# Editing a nanobody against a Pseudomonas oxidase family protein

A tryptophan, set on a helix among small aliphatic side chains, was the most distinctive residue of the site examined here. The target was a pyridoxamine 5'-phosphate oxidase family protein from Pseudomonas, possibly a single domain of it, and the binder was a nanobody. Every structure and change in binding described below was computed, not measured.

Target sequence: MIEITADMEVIIKQAILSSVVTFNENGTPNVSLKASLTVVSGGLYFIDIASPQTILNLRLNPAVEINVIDITQRRGYRFKGRALILLSNEDEFLVIANWVRAANGPEHPVHHVIKIEATSITPLLSPARVYGQSSSKSK

Starting nanobody: QVQLQESGGGLVQAGGSLRLSCAVSGIEVKYIAMYWYRQAPGKQRELVAIIRVFGRTEYADSAKGRFTISRDNTKNTVYLQMDNLKPEDTAVYYCNADIFKTDYWGQGTQVTVSS

The two are predicted to dock like this:
Amino acid sequence: MIEITADMEVIIKQAILSSVVTFNENGTPNVSLKASLTVVSGGLYFIDIASPQTILNLRLNPAVEINVIDITQRRGYRFKGRALILLSNEDEFLVIANWVRAANGPEHPVHHVIKIEATSITPLLSPARVYGQSSSKSK
Amino acid sequence: QVQLQESGGGLVQAGGSLRLSCAVSGIEVKYIAMYWYRQAPGKQRELVAIIRVFGRTEYADSAKGRFTISRDNTKNTVYLQMDNLKPEDTAVYYCNADIFKTDYWGQGTQVTVSS
Repeated sequence: MIEITADMEVIIKQAILSSVVTFNENGTPNVSLKASLTVVSGGLYFIDIASPQTILNLRLNPAVEINVIDITQRRGYRFKGRALILLSNEDEFLVIANWVRAANGPEHPVHHVIKIEATSITPLLSPARVYGQSSSKSK
Repeated sequence: QVQLQESGGGLVQAGGSLRLSCAVSGIEVKYIAMYWYRQAPGKQRELVAIIRVFGRTEYADSAKGRFTISRDNTKNTVYLQMDNLKPEDTAVYYCNADIFKTDYWGQGTQVTVSS
């Protein structure tokens, strides 16, 4: 199991949006934006409220990619892996549903909670930031 | 909506004990990780203890063996039992929860350990 590090949690907390990429049945990409990417006890999750295409896609093909960027630091992470759609009686669903309702009100909808089992995690850095730092000639 | 309120601080002799309470409203404590921090005068706020979702506990080195974090789900309250108190434990103690990108803090309770 790939570990979610403290730096990844910081980036996830600071990001406003993440991109969730799934595959449509015809092989074309589907992207939805989620404000709900979060970490619970080392696990990675997002909530779906109104993205039925994302849920349909994940039921047919659980392959998923999630990009999260902290715009202020111009860096982030790419998570590639498999999605699991949690049942509403699972402990992790209940935790996240209660978090969402505590933050947004008791009537806030939580239709699906999706766990991400990451198979690879790579940093995302601005190319201009990386090249500027790497091309310095001074010792 | 989520609110944390500490109590149980006071003056205690070195070697004594206190139990701090953090009453939680707006969410059930069984669904959240709860933290105790402390801040002595002129010092940075430091982590003391954690109780995680599903009950695992972690302690700062200065607290290990002397402090115990626990919770009571029926009272919706998290506790910090502090035993064998030392003058260097004198600080304002705060409970904290980090829920869905928002930090919640209590107002703090003063603990003073006299020599």

Residues were numbered sequentially along each chain, without an antibody numbering scheme. All edits were to the nanobody, and each trial was built on and compared with the best design so far, called the current lead. The starting design could not be placed reliably on the target.

## Trial 1: Tyr104 to Ser

Tyr104, in CDR3, had no contacts that could be assigned. Replacing it with serine was a probable impairment to predicted binding. The variant also lacked a reliable placement, so the loss had no structural explanation. Tyrosine stayed.

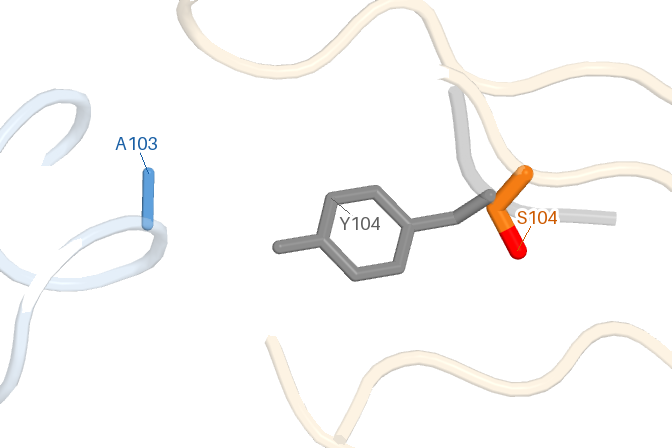
Tyr104 to Ser near target Ala103, with the old side chain gray, the new one orange and target residues blue. In every panel, a dashed line is a polar contact in that particular model; the discussion ignores those that don't recur across predictions.

## Trial 2: Arg56 to Lys

Arg56, in CDR2, likewise had no known partners. The lysine variant brought no predicted gain and no loss. Lys56 preserved the positive charge and made no consistent target contact, which may explain the indifference. Arginine was retained.

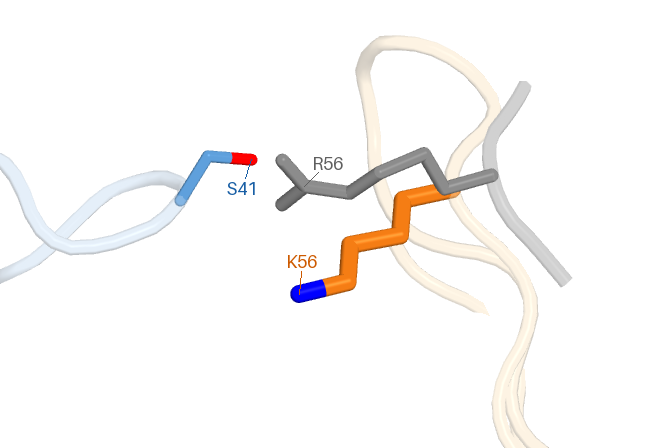
Arg56 to Lys, with target Ser41.

## Trial 3: Phe54 to His

The partners of Phe54, also in CDR2, were still undefined. Changing it to histidine pushed predicted binding downward. Histidine is smaller and more polar, but with neither design settled on the target, no particular contact could be blamed. The edit was discarded.

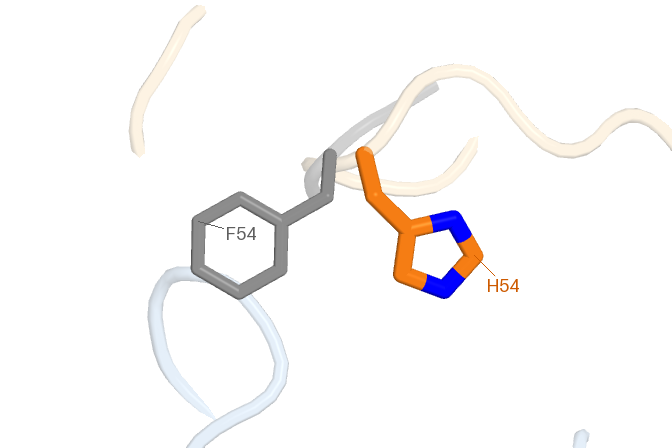
Phe54 to His, with the old binder laid onto the new pose and no target residue close enough to draw.

## Trial 4: Tyr31 to Phe and Ile32 to Leu

Neither of these CDR1 residues had assignable contacts. Under the paired edits, predicted binding was far better, and the variant became the current lead.

The nanobody now had a well-defined position. Its Phe31 lay against Leu94, Val95 and Asn98 on a target helix and made a backbone hydrogen bond to target Trp99, which Leu32 only grazed. A flat ring suits such a largely nonpolar surface, but the gain could not be assigned to either edit alone.

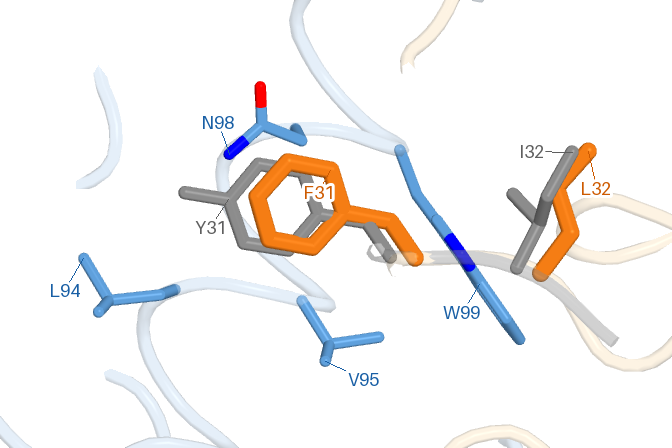
Tyr31 to Phe and Ile32 to Leu, with target Leu94, Val95, Asn98 and Trp99.

## Trial 5: Phe31 to Ser and Phe54 to Tyr

Phe31 held its place on the helix, while Phe54 rested against target Ser41, Asp91, Glu92 and Val95. Against the current lead, the variant with Ser31 and Tyr54 was predicted to bind far more weakly.

It could no longer be placed reliably. Serine removed a broad packing surface, and tyrosine added a hydroxyl that may not have fitted. Either could have been responsible, and both were rejected.

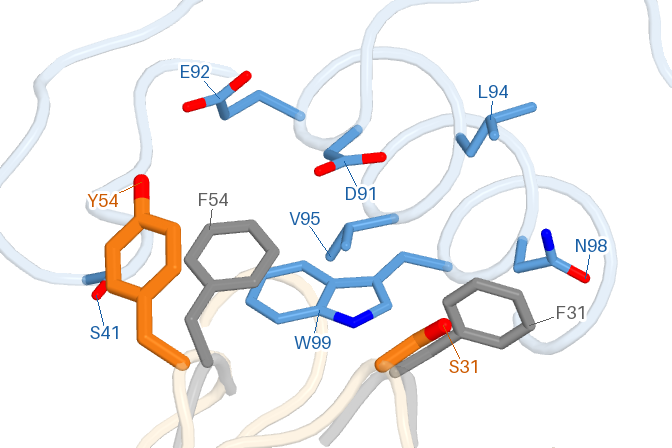
Phe54 to Tyr and Phe31 to Ser, laid onto the earlier pose, with target Ser41, Asp91, Glu92, Leu94, Val95, Asn98 and Trp99.

## Trial 6: Met34 to Ile

Met34, in CDR1, had no lasting contact with the target. When isoleucine was compared with it, the predicted advantage went to the variant, which became the current lead.

Ile34 made no lasting contact either, so the interface did not explain the gain. This position usually faces the nanobody core, where a less flexible side chain might have steadied the loop.

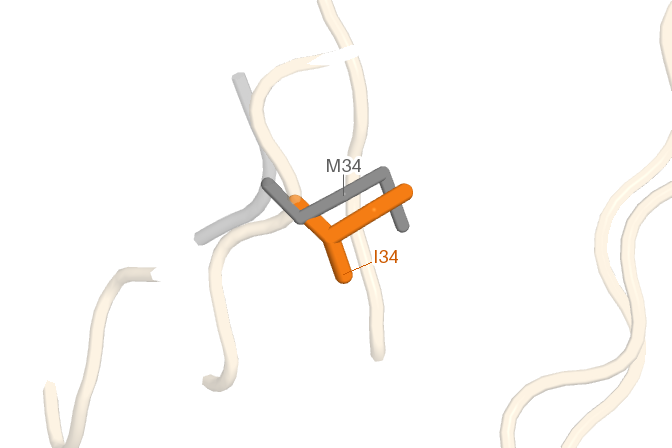
Met34 to Ile, with no target residue close enough to draw.

## Trial 7: Phe31 to His and Lys101 to Asp

Phe31 covered target Leu94, Val95 and Asn98. Lys101, in CDR3, hydrogen-bonded to the backbone of target Ile12 and lay along target Lys13. Introducing His31 and Asp101 together caused a large predicted impairment.

No dependable binding position remained. Aspartate cannot donate a hydrogen bond to a backbone carbonyl as lysine can, and histidine offers a more polar ring. Their effects could not be separated, and neither was kept.

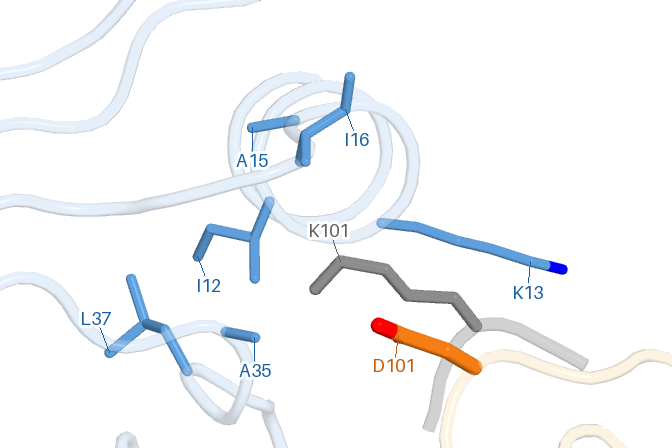
Lys101 to Asp, laid onto the earlier pose, with target Ile12, Lys13, Ala15, Ile16, Ala35 and Leu37.

## Trial 8: Phe31 to Val

Phe31, with its helix packing and backbone bond to target Trp99, was now changed alone. The valine variant was predicted to bind far worse and was dropped.

Val31 kept the backbone bond and touched target Val95, Asn98 and Trp99, but no longer reached Leu94. The nanobody's Ile27 also lost contact with target Asn98. Hydrophobicity alone seemed insufficient here; the position apparently needed the reach of a ring.

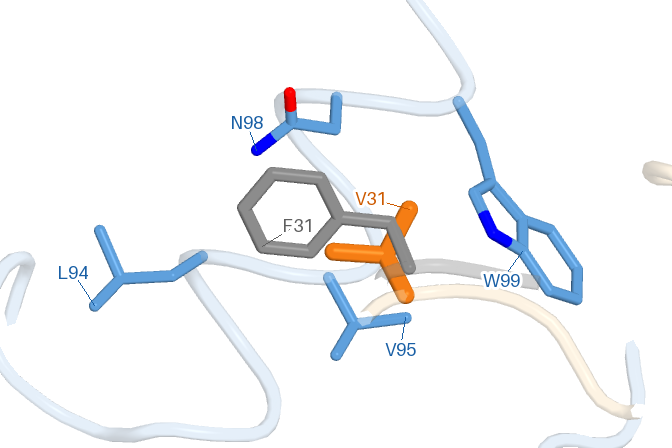
Phe31 to Val, with target Leu94, Val95, Asn98 and Trp99.

## Trial 9: Ile99 to Thr

The nanobody's Ile99, in CDR3, packed against the target's Trp99. Changing it to threonine pushed predicted binding sharply downward, and isoleucine stayed.

Thr99 still touched the tryptophan and gained a backbone hydrogen bond to target Lys13, while the nanobody's Phe100 picked up target Ser36. These additions did not compensate, probably because a smaller, polar side chain covered the indole ring less well.

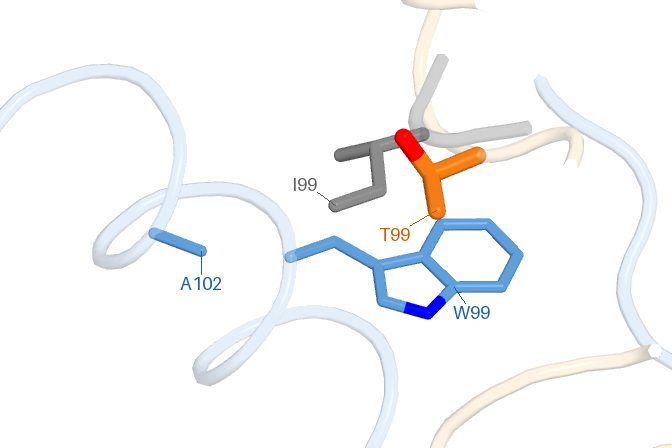
Ile99 to Thr, with target Trp99 and Ala102.

## Trial 10: Asp98 to Glu

Asp98, in CDR3, formed a salt bridge with target Lys13. With glutamate in its place, predicted binding was essentially unaffected.

Glu98 kept the bridge and added packing against that lysine, but the nanobody's Lys101 lost its bond to the target Ile12 backbone. The gain and loss may have cancelled. Aspartate was retained.

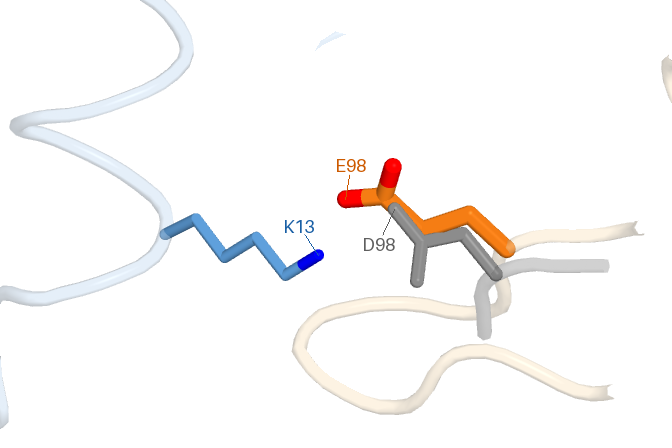
Asp98 to Glu, with target Lys13.

## Trial 11: Ile27 to Leu

Ile27, in CDR1, sat against target Asn98 and Ala102. The leucine variant was predicted to bind more weakly than the current lead and was set aside.

Leu27 touched the same residues, so the contacts did not account for the loss. Isoleucine branches closer to the backbone, which may have suited the helix surface or the loop's shape better.

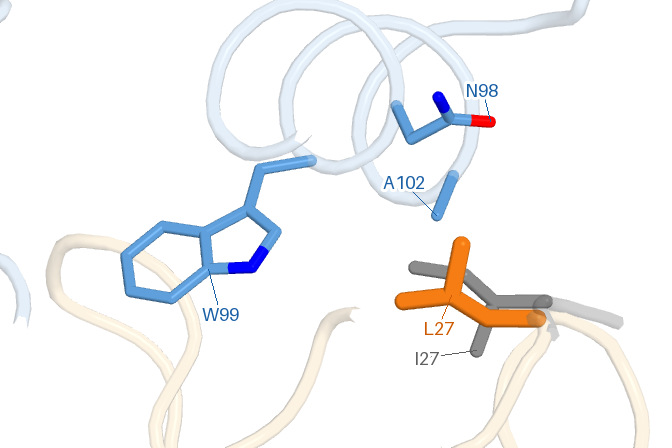
Ile27 to Leu, with target Asn98, Trp99 and Ala102.

## Trial 12: Phe31 to Tyr

Phe31, lying across target Leu94, Val95 and Asn98, was returned to the original tyrosine. In predicted binding, the comparison was a tie, and phenylalanine stayed.

Tyr31 reproduced the packing and the backbone bond to target Trp99, so the hydroxyl appeared to be tolerated. This hinted that Leu32 had mattered in trial 4, although that edit was never tested alone and the current lead had since acquired Ile34.

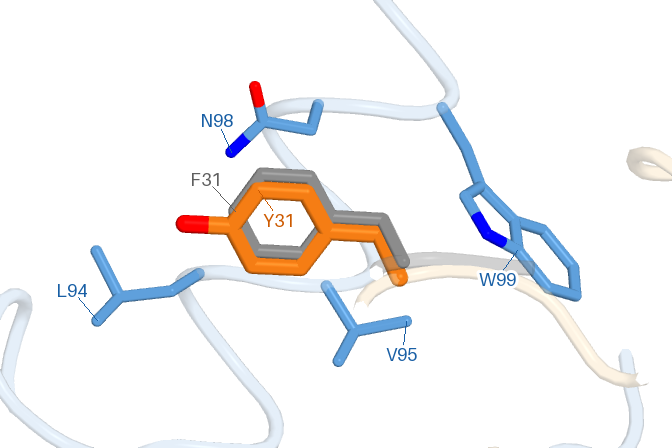
Phe31 to Tyr, with target Leu94, Val95, Asn98 and Trp99.

## Trial 13: Phe100 to Ile

Phe100, in CDR3, bridged target Thr38 and Ile47 on the strands and Trp99 and Val100 on the helix. Isoleucine there was a probable impairment, and a large one, in predicted binding.

Ile100 touched only target Ser36 and Trp99. The nanobody's Ile27 gained contact with the tryptophan, but its Asp98 lost the salt bridge to target Lys13. The shorter side chain probably could not fill the space between strands and helix, and it was rejected.

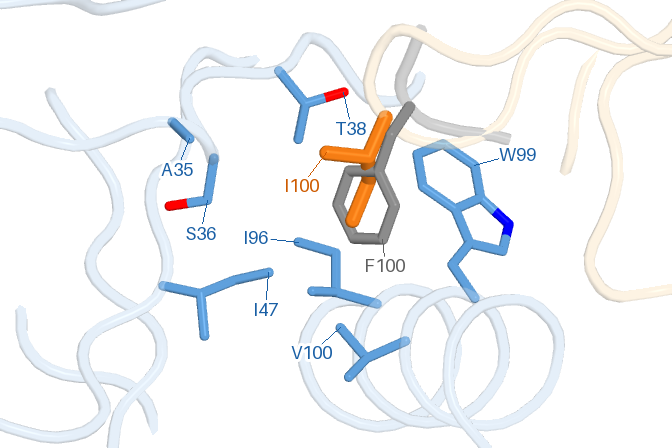
Phe100 to Ile, with target Ala35, Ser36, Thr38, Ile47, Ile96, Trp99 and Val100.

## Trial 14: Arg52 to Pro

Arg52, in CDR2, only brushed target Ser41. The proline variant was predicted to bind better and was kept as the current lead.

Pro52 made equally little contact, but the nanobody's Phe54 gained packing against target Val40 and a backbone hydrogen bond to Ser41. Proline restricts backbone rotation, so it may have held CDR2 in a shape that presented its neighbor better.

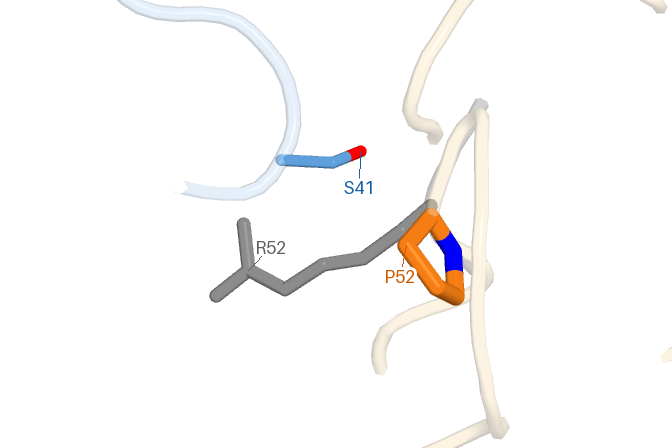
Arg52 to Pro, with target Ser41.

## Trial 15: Phe31 to Leu and Lys101 to Gly

Phe31 retained its helix contacts, and Lys101 now bonded to the backbones of target Ile12 and Ala15 while lying along Lys13. Together, Leu31 and Gly101 drove predicted binding steeply downward.

Leu31 kept the backbone bond but missed target Leu94, as valine had. Gly101 lost both hydrogen bonds and hardly met target Lys13. The nanobody's Ile27 packing and Asp98 salt bridge also disappeared. Both edits plausibly contributed, and neither was carried forward.

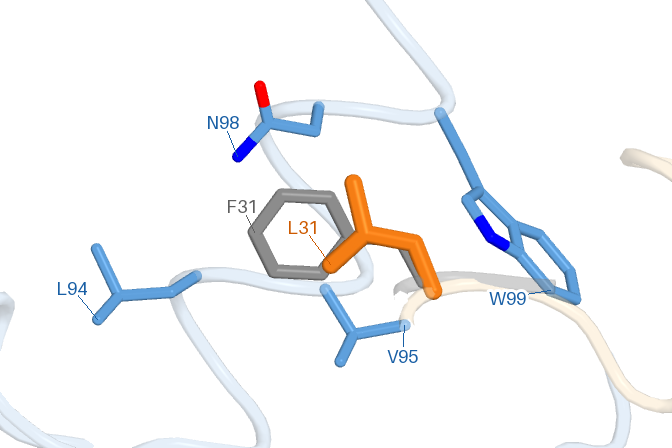
Phe31 to Leu, with target Leu94, Val95, Asn98 and Trp99.

## Trial 16: Phe31 to Val and Ile99 to Val

Phe31 covered the helix, and Ile99 leaned on target Trp99. With valine at both positions, predicted binding was far worse, and the variant was discarded.

It had no reliable placement. Val31 alone had already been very costly in trial 8, so this result revealed little about Val99.

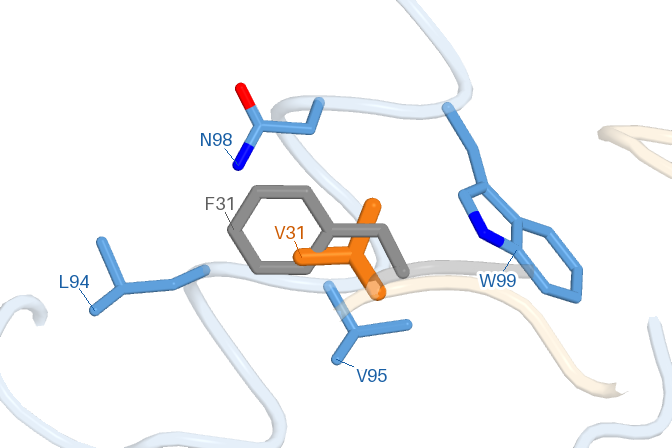
Phe31 to Val, with target Leu94, Val95, Asn98 and Trp99.

## Trial 17: Ile27 to Leu

Ile27, still against target Asn98 and Ala102, was changed to leucine again, now with Pro52 present. The variant was predicted to bind more weakly than the current lead, and isoleucine stayed.

The partners were again unchanged and offered no explanation, but the repeated result suggested a preference for isoleucine's shape.

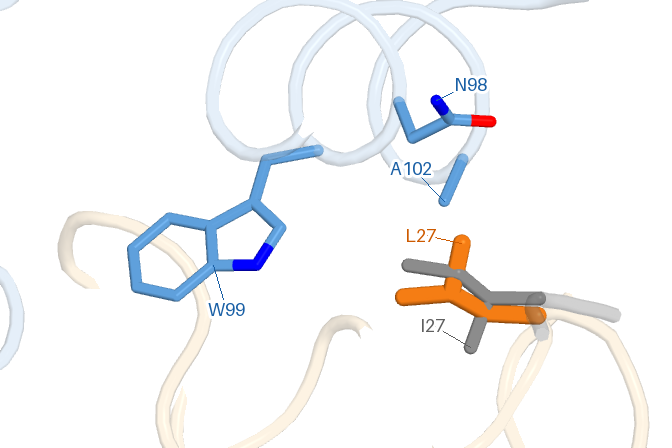
Ile27 to Leu, with target Asn98, Trp99 and Ala102.

## What the target wanted

The best design was the lead from trial 14, carrying Tyr31 to Phe, Ile32 to Leu, Met34 to Ile and Arg52 to Pro. It had a confidently modelled interface and was predicted to bind far better than the start.

Final nanobody: QVQLQESGGGLVQAGGSLRLSCAVSGIEVKFLAIYWYRQAPGKQRELVAIIPVFGRTEYADSAKGRFTISRDNTKNTVYLQMDNLKPEDTAVYYCNADIFKTDYWGQGTQVTVSS

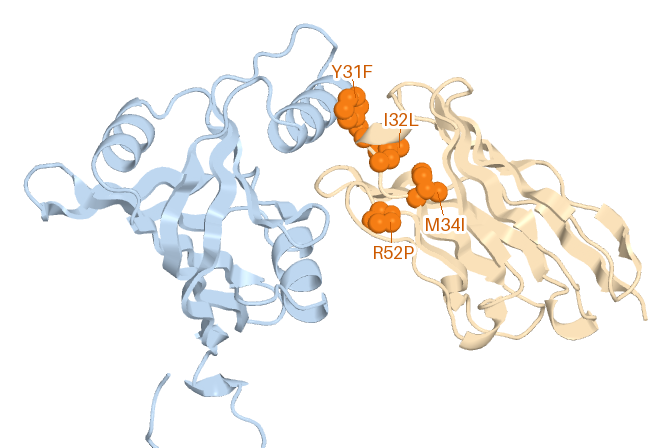
The whole final complex, with the target pale blue, the binder pale orange and side chains that differ from the start as orange spheres.

The predictions favored nonpolar coverage of the target helix around Trp99. Nanobody position 31 needed an aromatic ring, phenylalanine or tyrosine, reaching target Leu94. Position 100 preferred phenylalanine spanning helix and strands, while positions 27 and 99 preferred isoleucine. In CDR2, Phe54 and the untested Val53 covered target Val40 and Val95.

Around target Lys13, the favored design used polar contacts. Nanobody Asp98 and the untested Asp103 formed salt bridges, with glutamate acceptable at 98. Lys101 bonded to the nearby target backbone, although it was never edited alone.

The predictions also favored Ile34 and Pro52, which made little or no contact and may have shaped the loops. They argued against shrinking the rings at 31 and 100, placing a polar threonine at 99, or swapping isoleucine for leucine at 27. On the starting design, they also disfavored histidine at 54 and serine at 104.